Client: The target is a bacterial FeS cluster biogenesis domain-containing protein, and the binder is a nanobody. What does the site look like?

Target sequence: MTQATQPAKGIMMTEAALKHVLELRDKHGKDLCLRVGVKGGGCSGMSYTMDFEDPANIRPDDEVFDYDGFKVVSDPKSMLYIYGLVLDYSNALIGGGFKFMNPNATQTCGCGTSFSA

Starting nanobody: EVQLVESGGGLVQPGGSLRLSCAASGFTSSINVMAWYRQAPGKGRELVAGISSRGSPWYADSVKGRFTISRDNAKNTLYLQMNSLRPEDTAVYYCAALAKSPYNSGPYYLYWGQGTLVTVSS

Predicted starting complex, target first:
Amino acid sequence: MTQATQPAKGIMMTEAALKHVLELRDKHGKDLCLRVGVKGGGCSGMSYTMDFEDPANIRPDDEVFDYDGFKVVSDPKSMLYIYGLVLDYSNALIGGGFKFMNPNATQTCGCGTSFSA
Amino acid sequence: EVQLVESGGGLVQPGGSLRLSCAASGFTSSINVMAWYRQAPGKGRELVAGISSRGSPWYADSVKGRFTISRDNAKNTLYLQMNSLRPEDTAVYYCAALAKSPYNSGPYYLYWGQGTLVTVSS
């Protein structure tokens, strides 16, 4: 019998994160999408990545999440690690910025930008 | 119902080869990512290799150059060709599939098979 992990949405954003991402996109003056993924390295073995990119660069096997016309995308390798990720944003003076709440992480570094899974 | 069924495990001498298969059934949509994981006794489960729906593969450094992942989308079957096997490759190997729920904006599920044992021993 095949067991599934607990259901999780793809890549999600809180209202705070979406507002901040859209503000950053608007400074570029272009209709860009946000690529979210992972790379090797960082203090816990893997690091989250976030990049604005041209929607023309979206590939057929990318996962695309639509926020009222704004697209968030991730590659298939990254999706194995970050399905169910919630991106949040904090204005706190210490420890503020984007927060990566990843249900698949077994450990997260103190800065919150690296993890092990 | 969704099923992932692995086969092809067994006992092999160091330097030998095995080919693992994983038959996937019951999925209502295409499978976004398929992968092989392994778990050695007393150790955590680790990714061995993955492959996208378009056939783009990636590998753990420890197996790169020795293992080849492939998938047959028409048969919905995942394969792992394992060459130049080493005692440290001994583990239960699990097939995994990441598939989107049929619900709108629905959850992704990471589905797991039951595993097939590979033992590499002189």

Consultant: It centres on the target's helical residues P76, K77, M79 and L80, together with Y83, F65 and the acidic D61 and E63. Numbering runs sequentially along each chain, without an antibody scheme. Every structure and outcome here is a computed view of the interface, not a laboratory measurement. Each candidate is compared with the parent, the best design so far.

Client: Nanobody V33 rests on target P76 and L80, S52 hydrogen-bonds to target D61, and Y108 bonds to target E63 while covering G10, F65, M79 and Y83. What does V33→W + S52→F + Y108→V do?

Consultant: It is predicted to impair binding severely, and no reliable pose emerges. Crowding near target P76 or loss of the tyrosine ring could be responsible.

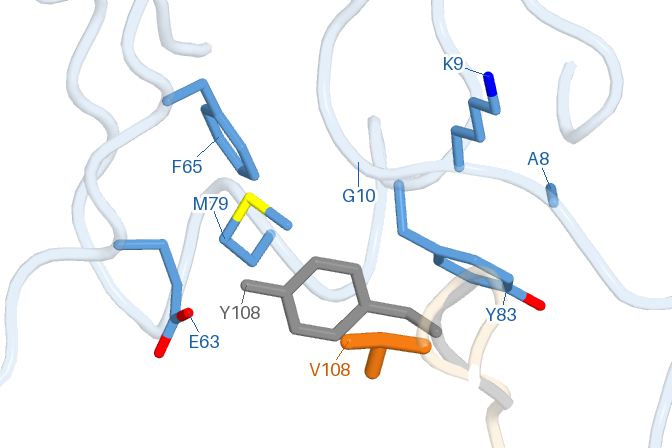
Y108→V overlaid on the parent's pose, with the old side chain gray, the new one orange, and target residues including F65, M79 and Y83 blue. Each close-up shows one of several predicted models, with close polar atoms joined by dashes; only those that persist from model to model count as bonds in the text.

Client: What about Y109→H, at a CDR3 position with no consistent target contact?

Consultant: The predicted effect is positive, so this becomes the parent. The histidine only grazes target Y83, which hardly explains the gain.

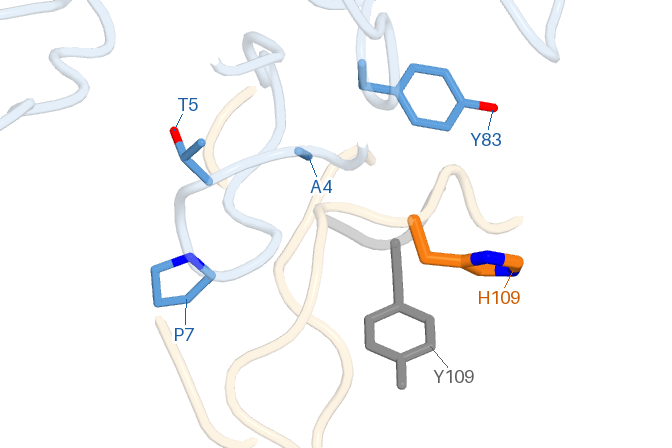
Y109→H with target A4, T5, P7 and Y83.

Client: And S52→N, where the CDR2 serine bonds to target D61 and touches P76?

Consultant: That is a far poorer predicted binder, with no dependable placement. Asparagine can also hydrogen-bond, so its extra size is the likelier problem.

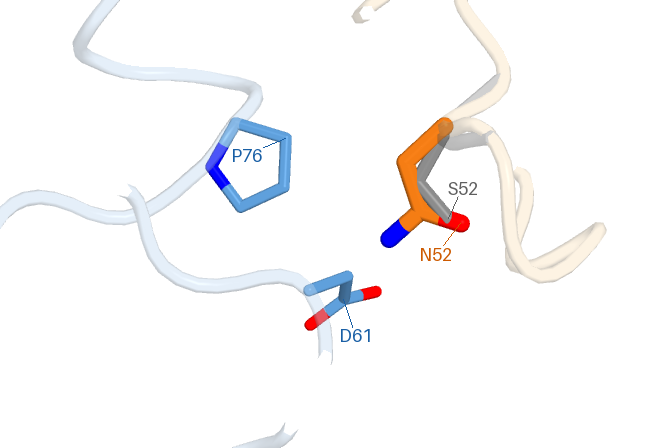
S52→N on the parent's pose, beside target D61 and P76.

Client: W58 in CDR2 lies against target P76 and K77. How does W58→Q fare?

Consultant: It is predicted to weaken binding greatly, leaving the pose uncertain. A flexible amide probably cannot replace a broad ring against this helix.

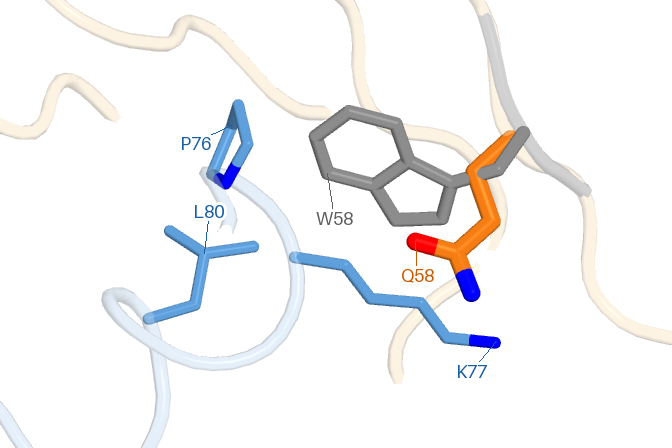
W58→Q on the parent's pose, near target P76, K77 and L80.

Client: Take N32→S + W58→F + Y108→F. N32 in CDR1 and Y108 both bond to target E63; the rings at 58 and 108 cover the target's helix and F65 patch, respectively.

Consultant: Together they are predicted to improve binding and are carried forward. S32 keeps the bond to target E63, F58 meets target P76, K77 and L80, and F108 retains most of its packing. The tyrosine hydroxyl looks dispensable, though no single mutation can take the credit.

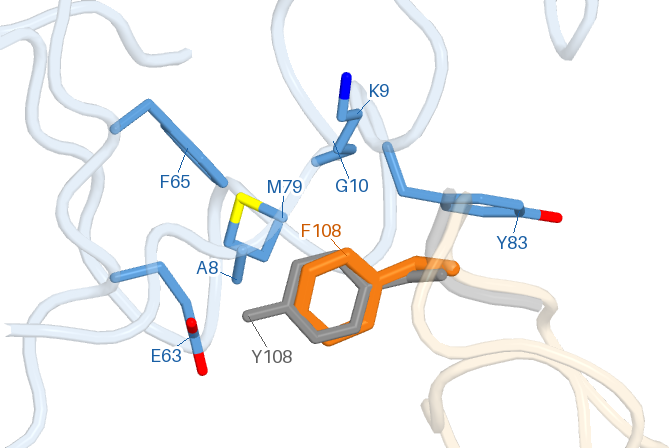
Y108→F among target E63, F65, M79 and Y83.

Client: What of S52→R + F58→W + K100→Y? The old residues touch target D61, the helix and A8, respectively.

Consultant: The predicted effect is strongly negative, with no trustworthy pose. Tryptophan was tolerated at 58 earlier, so suspicion falls mainly on the bulky arginine, without clearing K100→Y.

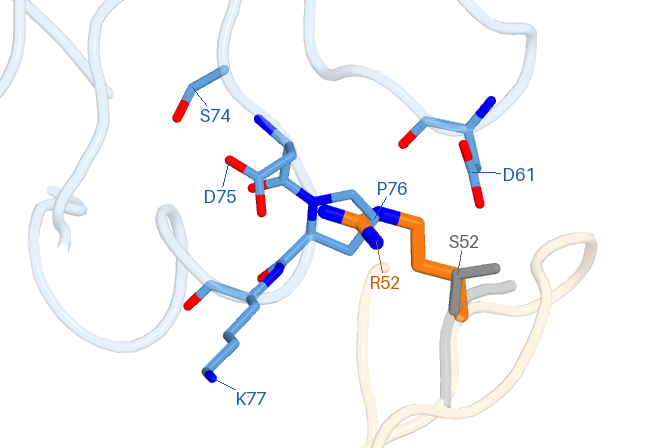
S52→R on the parent's pose, near target D61, D75 and P76.

Client: S32 bonds to target E63, F58 covers the helix, and L110 in CDR3 touches target Y83. What about S32→N + F58→W + L110→F?

Consultant: This candidate is a much poorer predicted binder. The restored residues keep those contacts, but the pose shifts. F110 meets target T5, L80 and Y83, nanobody K100 forms a salt bridge with target E63, and nanobody S56 loses its bond to target D61. These contacts do not explain so large a drop.

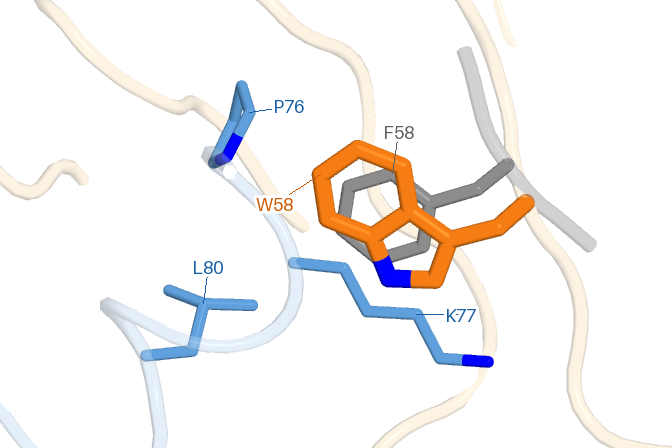
F58→W against target P76, K77 and L80.

Client: L98 in CDR3 sits against target M79 and Y83. How does L98→M compare?

Consultant: It is predicted to weaken binding, even though M98 and nanobody A35 both gain contact with target L80. Leucine's branched, less flexible shape may fit better.

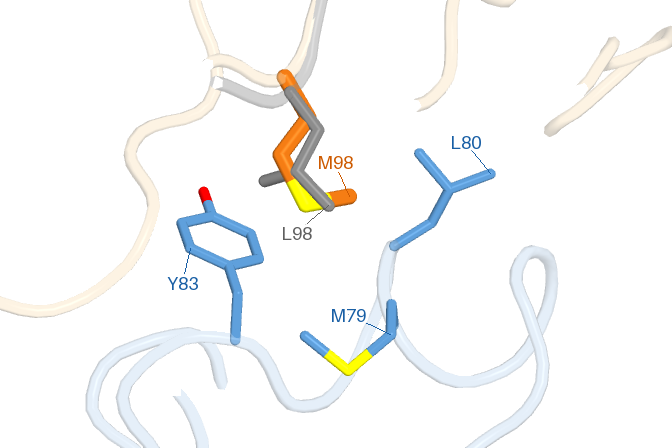
L98→M with target M79, L80 and Y83.

Client: And S56→G, at the CDR2 serine that hydrogen-bonds to target D61 alongside S52?

Consultant: Predicted binding is essentially unchanged, and the parent stays. Glycine merely brushes target D61, suggesting that this bond matters little.

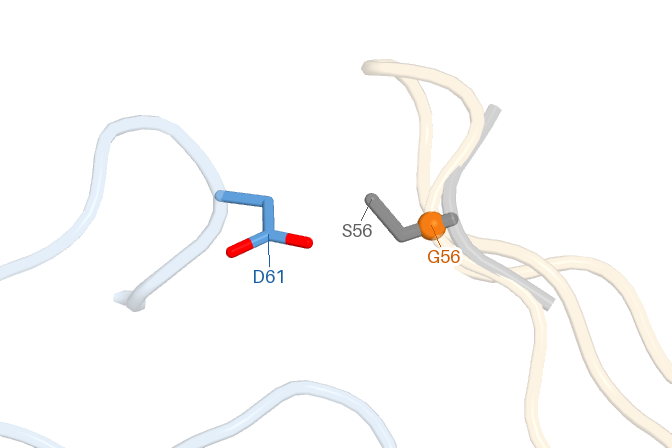
S56→G beside target D61.

Client: Consider R54→K + F108→L + H109→M. R54 rests on target P60 and D61, F108 covers the target's F65 patch, and H109 grazes target Y83.

Consultant: The combination is predicted to impair binding. K54 keeps the same partners, but L108 only skims the patch and M109 has no stable contact. Losing the ring at 108 is a plausible cause, though it is not isolated here.

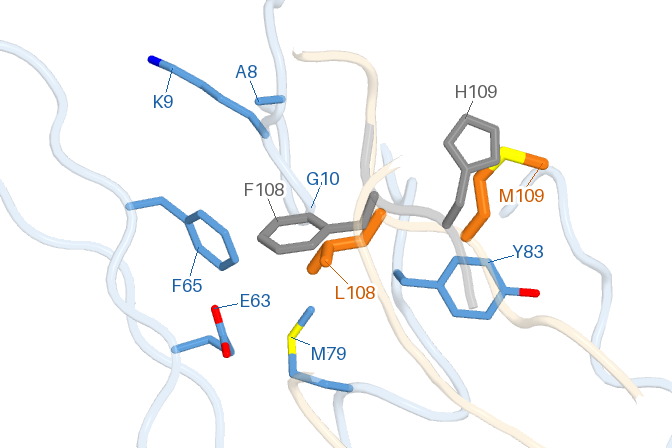
F108→L + H109→M near target E63, F65, M79 and Y83.

Client: What happens with V33→P + R54→G + P107→D? V33 contacts target P76 and L80, R54 contacts target P60 and D61, and P107 brushes target K9.

Consultant: There is a large negative predicted effect, and the complex has no convincing arrangement. Proline might distort CDR1, and glycine removes a packing side chain, but the causes cannot be separated.

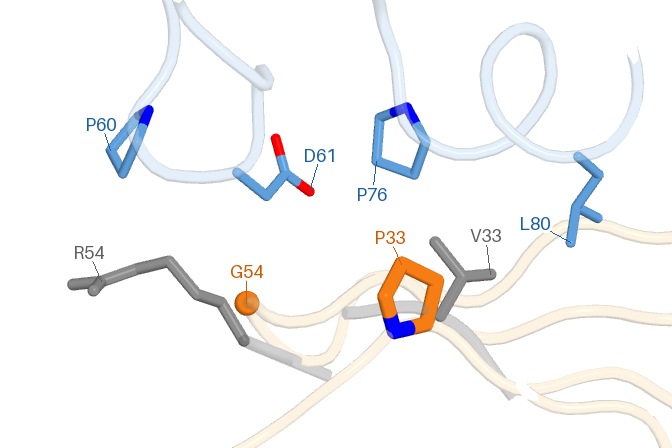
V33→P + R54→G on the parent's pose, with target P60, D61, P76 and L80.

Client: How about L98→Q, replacing the leucine against target M79 and Y83?

Consultant: It is predicted to weaken binding sharply, with no reliable pose. Burying a polar amide against these largely nonpolar side chains is probably costly.

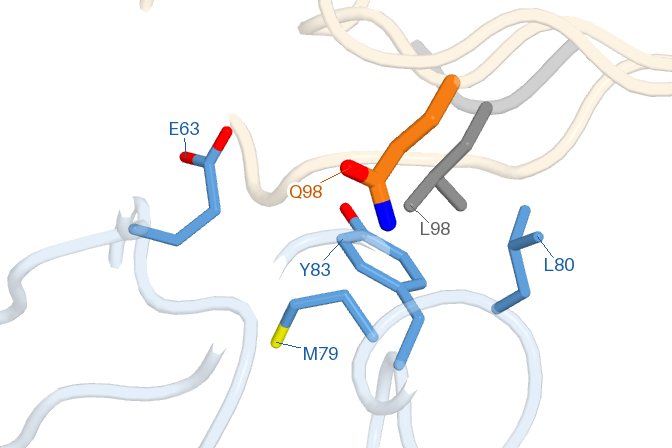
L98→Q near target E63, M79, L80 and Y83.

Client: In CDR3, G106 and P107 lightly touch target K9, while L110 rests on target Y83. What does G106→N + P107→V + L110→K give?

Consultant: A better predicted binder, which becomes the parent. The pose shifts: N106 makes a backbone hydrogen bond with target G10 and touches F65, while V107 lies against target P7 and K9. K110 pairs its backbone with target T5, keeps Y83 and bonds to the backbone of L80.

Elsewhere, nanobody L4 bonds to target T2, K100 forms a salt bridge with target E63, and S56 releases target D61. Engaging the target's N-terminal stretch probably helps, though the credit belongs to the mutations jointly.

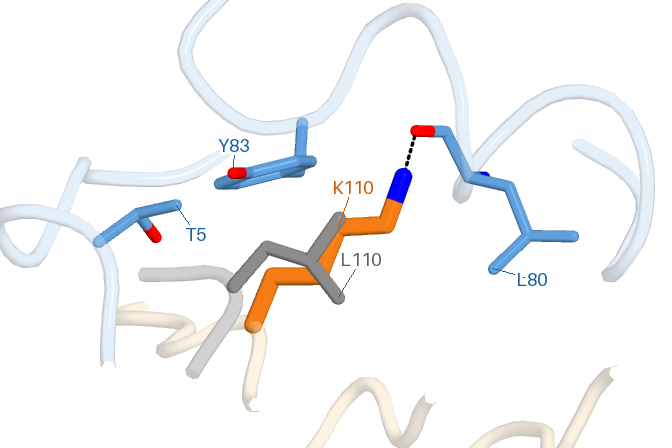
L110→K with target T5, L80 and Y83.

Client: L98 now touches target M79, L80 and Y83. What about L98→Y?

Consultant: That is predicted to impair binding heavily, and no clear pose results. Tyrosine is probably too large. Taken with methionine and glutamine, it suggests that both leucine's shape and its nonpolar character matter.

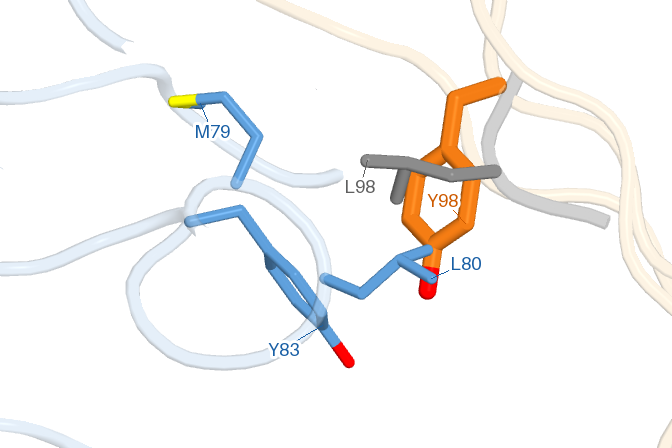
L98→Y among target M79, L80 and Y83.

Client: And K100→E, at the CDR3 lysine paired with target E63?

Consultant: The predicted effect is negative and large. The glutamate sits close to target E63, so repulsion likely replaces attraction. Nanobody S56 regains its bond to target D61, but that does not compensate.

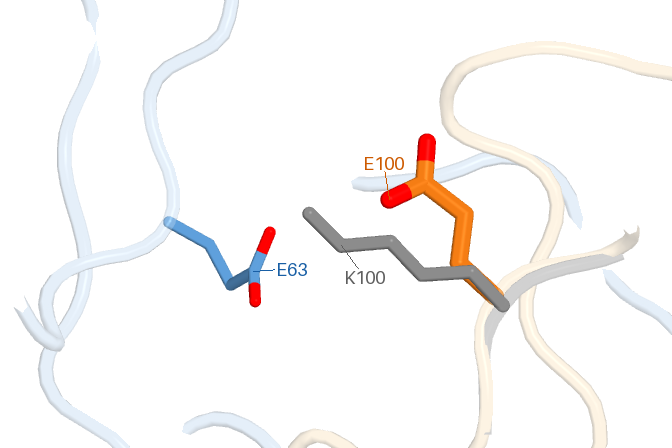
K100→E beside target E63.

Client: S56 grazes target D61, H109 rests on target P7, and Y111 covers target T2 and A4. How does S56→Y + H109→W + Y111→M do?

Consultant: Predicted binding stays about level, so the parent is retained. Each new residue keeps its predecessor's partners, suggesting that these positions accept varied side chains.

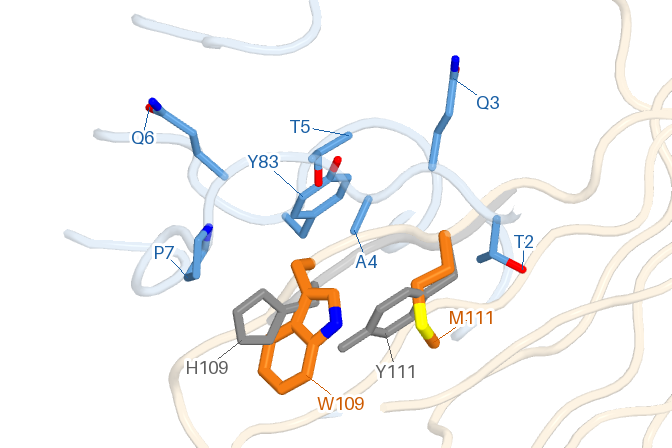
Y111→M + H109→W along target T2, A4 and P7.

Client: F108 has a backbone bond to target A8 and contacts G10, E63, F65, M79 and Y83. What does F108→I do?

Consultant: It makes a far poorer predicted binder. Of those partners, isoleucine keeps only target E63 and F65, and nanobody L98 also loses target Y83. A flat ring apparently spans this patch as a shorter, branched side chain cannot, consistent with the candidates carrying valine or leucine here.

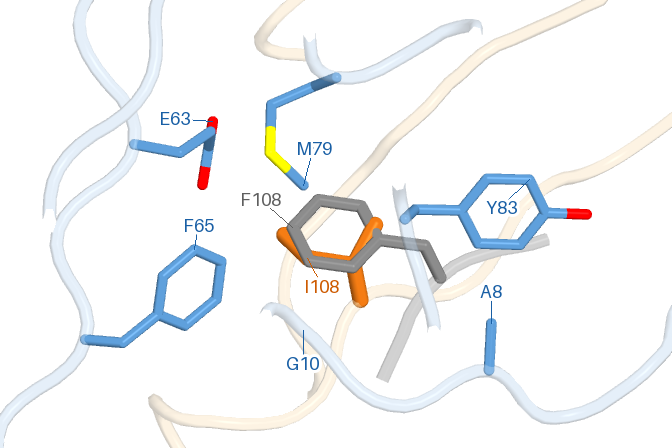
F108→I with target A8, E63, F65, M79 and Y83.

Client: What about S52→K + S56→N + Y111→W? S52 bonds to target D61, S56 brushes it, and Y111 lies on target T2 and A4.

Consultant: These are predicted to weaken binding drastically, leaving no credible pose. Lysine might seem suited to an aspartate, but every candidate with a larger residue at 52 has fared badly, which points to limited room.

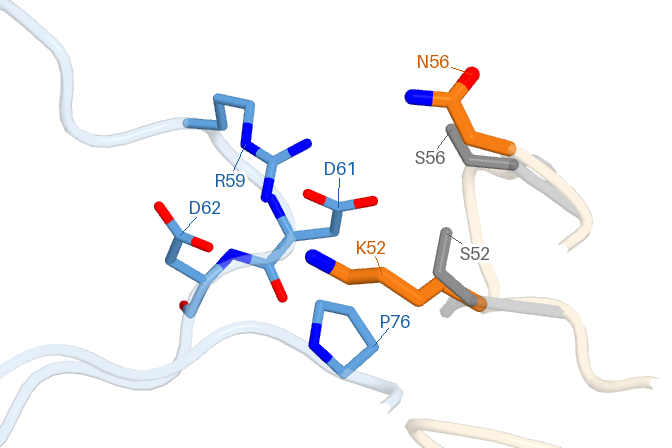
S52→K + S56→N on the parent's pose, near target D61, D62 and P76.

Client: And A35→L + F58→Q + K110→T? A35 skims target L80, F58 contacts target K77 and L80, and K110 engages target T5, L80 and Y83.

Consultant: The predicted effect is severely negative, and the placement is unresolved. Glutamine at 58 was already damaging alone, so it is a likely contributor; the other mutations may add to the loss.

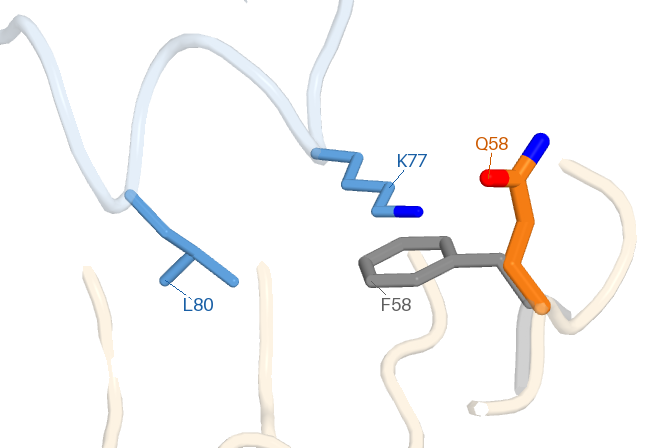
F58→Q on the parent's pose, beside target K77 and L80.

Client: Which design comes out best overall?

Consultant: The one carrying N32→S + W58→F + G106→N + P107→V + Y108→F + Y109→H + L110→K. It is a far better predicted binder than the start, with a confidently modelled interface. Its framework also takes part: L47 meets target K77, L80 and Y81, while L4, W112 and Q114 bond to target T2, Q3 and M1, respectively.

Final nanobody: EVQLVESGGGLVQPGGSLRLSCAASGFTSSISVMAWYRQAPGKGRELVAGISSRGSPFYADSVKGRFTISRDNAKNTLYLQMNSLRPEDTAVYYCAALAKSPYNSNVFHKYWGQGTLVTVSS

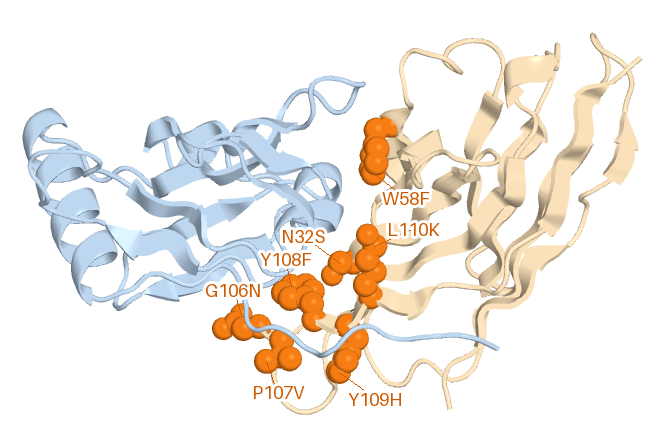
The final complex, with the target pale blue, the nanobody pale orange and side chains that differ from the start as orange spheres.

Client: So what does this target want from a binder?

Consultant: The predictions favor a closely fitted nonpolar core: leucine at nanobody position 98 against target M79, L80 and Y83, an aromatic ring at 108 spanning target F65, M79 and Y83, and another ring at 58 on the helix. At the acidic edge, they favor a small serine at 52 for target D61 and a positive lysine at 100 for target E63. N106, V107 and K110 are favored as a set, laying CDR3 along the target's N-terminal stretch with backbone hydrogen bonds.

Nanobody positions 56, 109 and 111 appear more permissive. The predictions argue against enlarging 52, giving up the rings at 58 or 108, placing a polar, bulkier or more flexible residue at 98, or putting a negative charge at 100.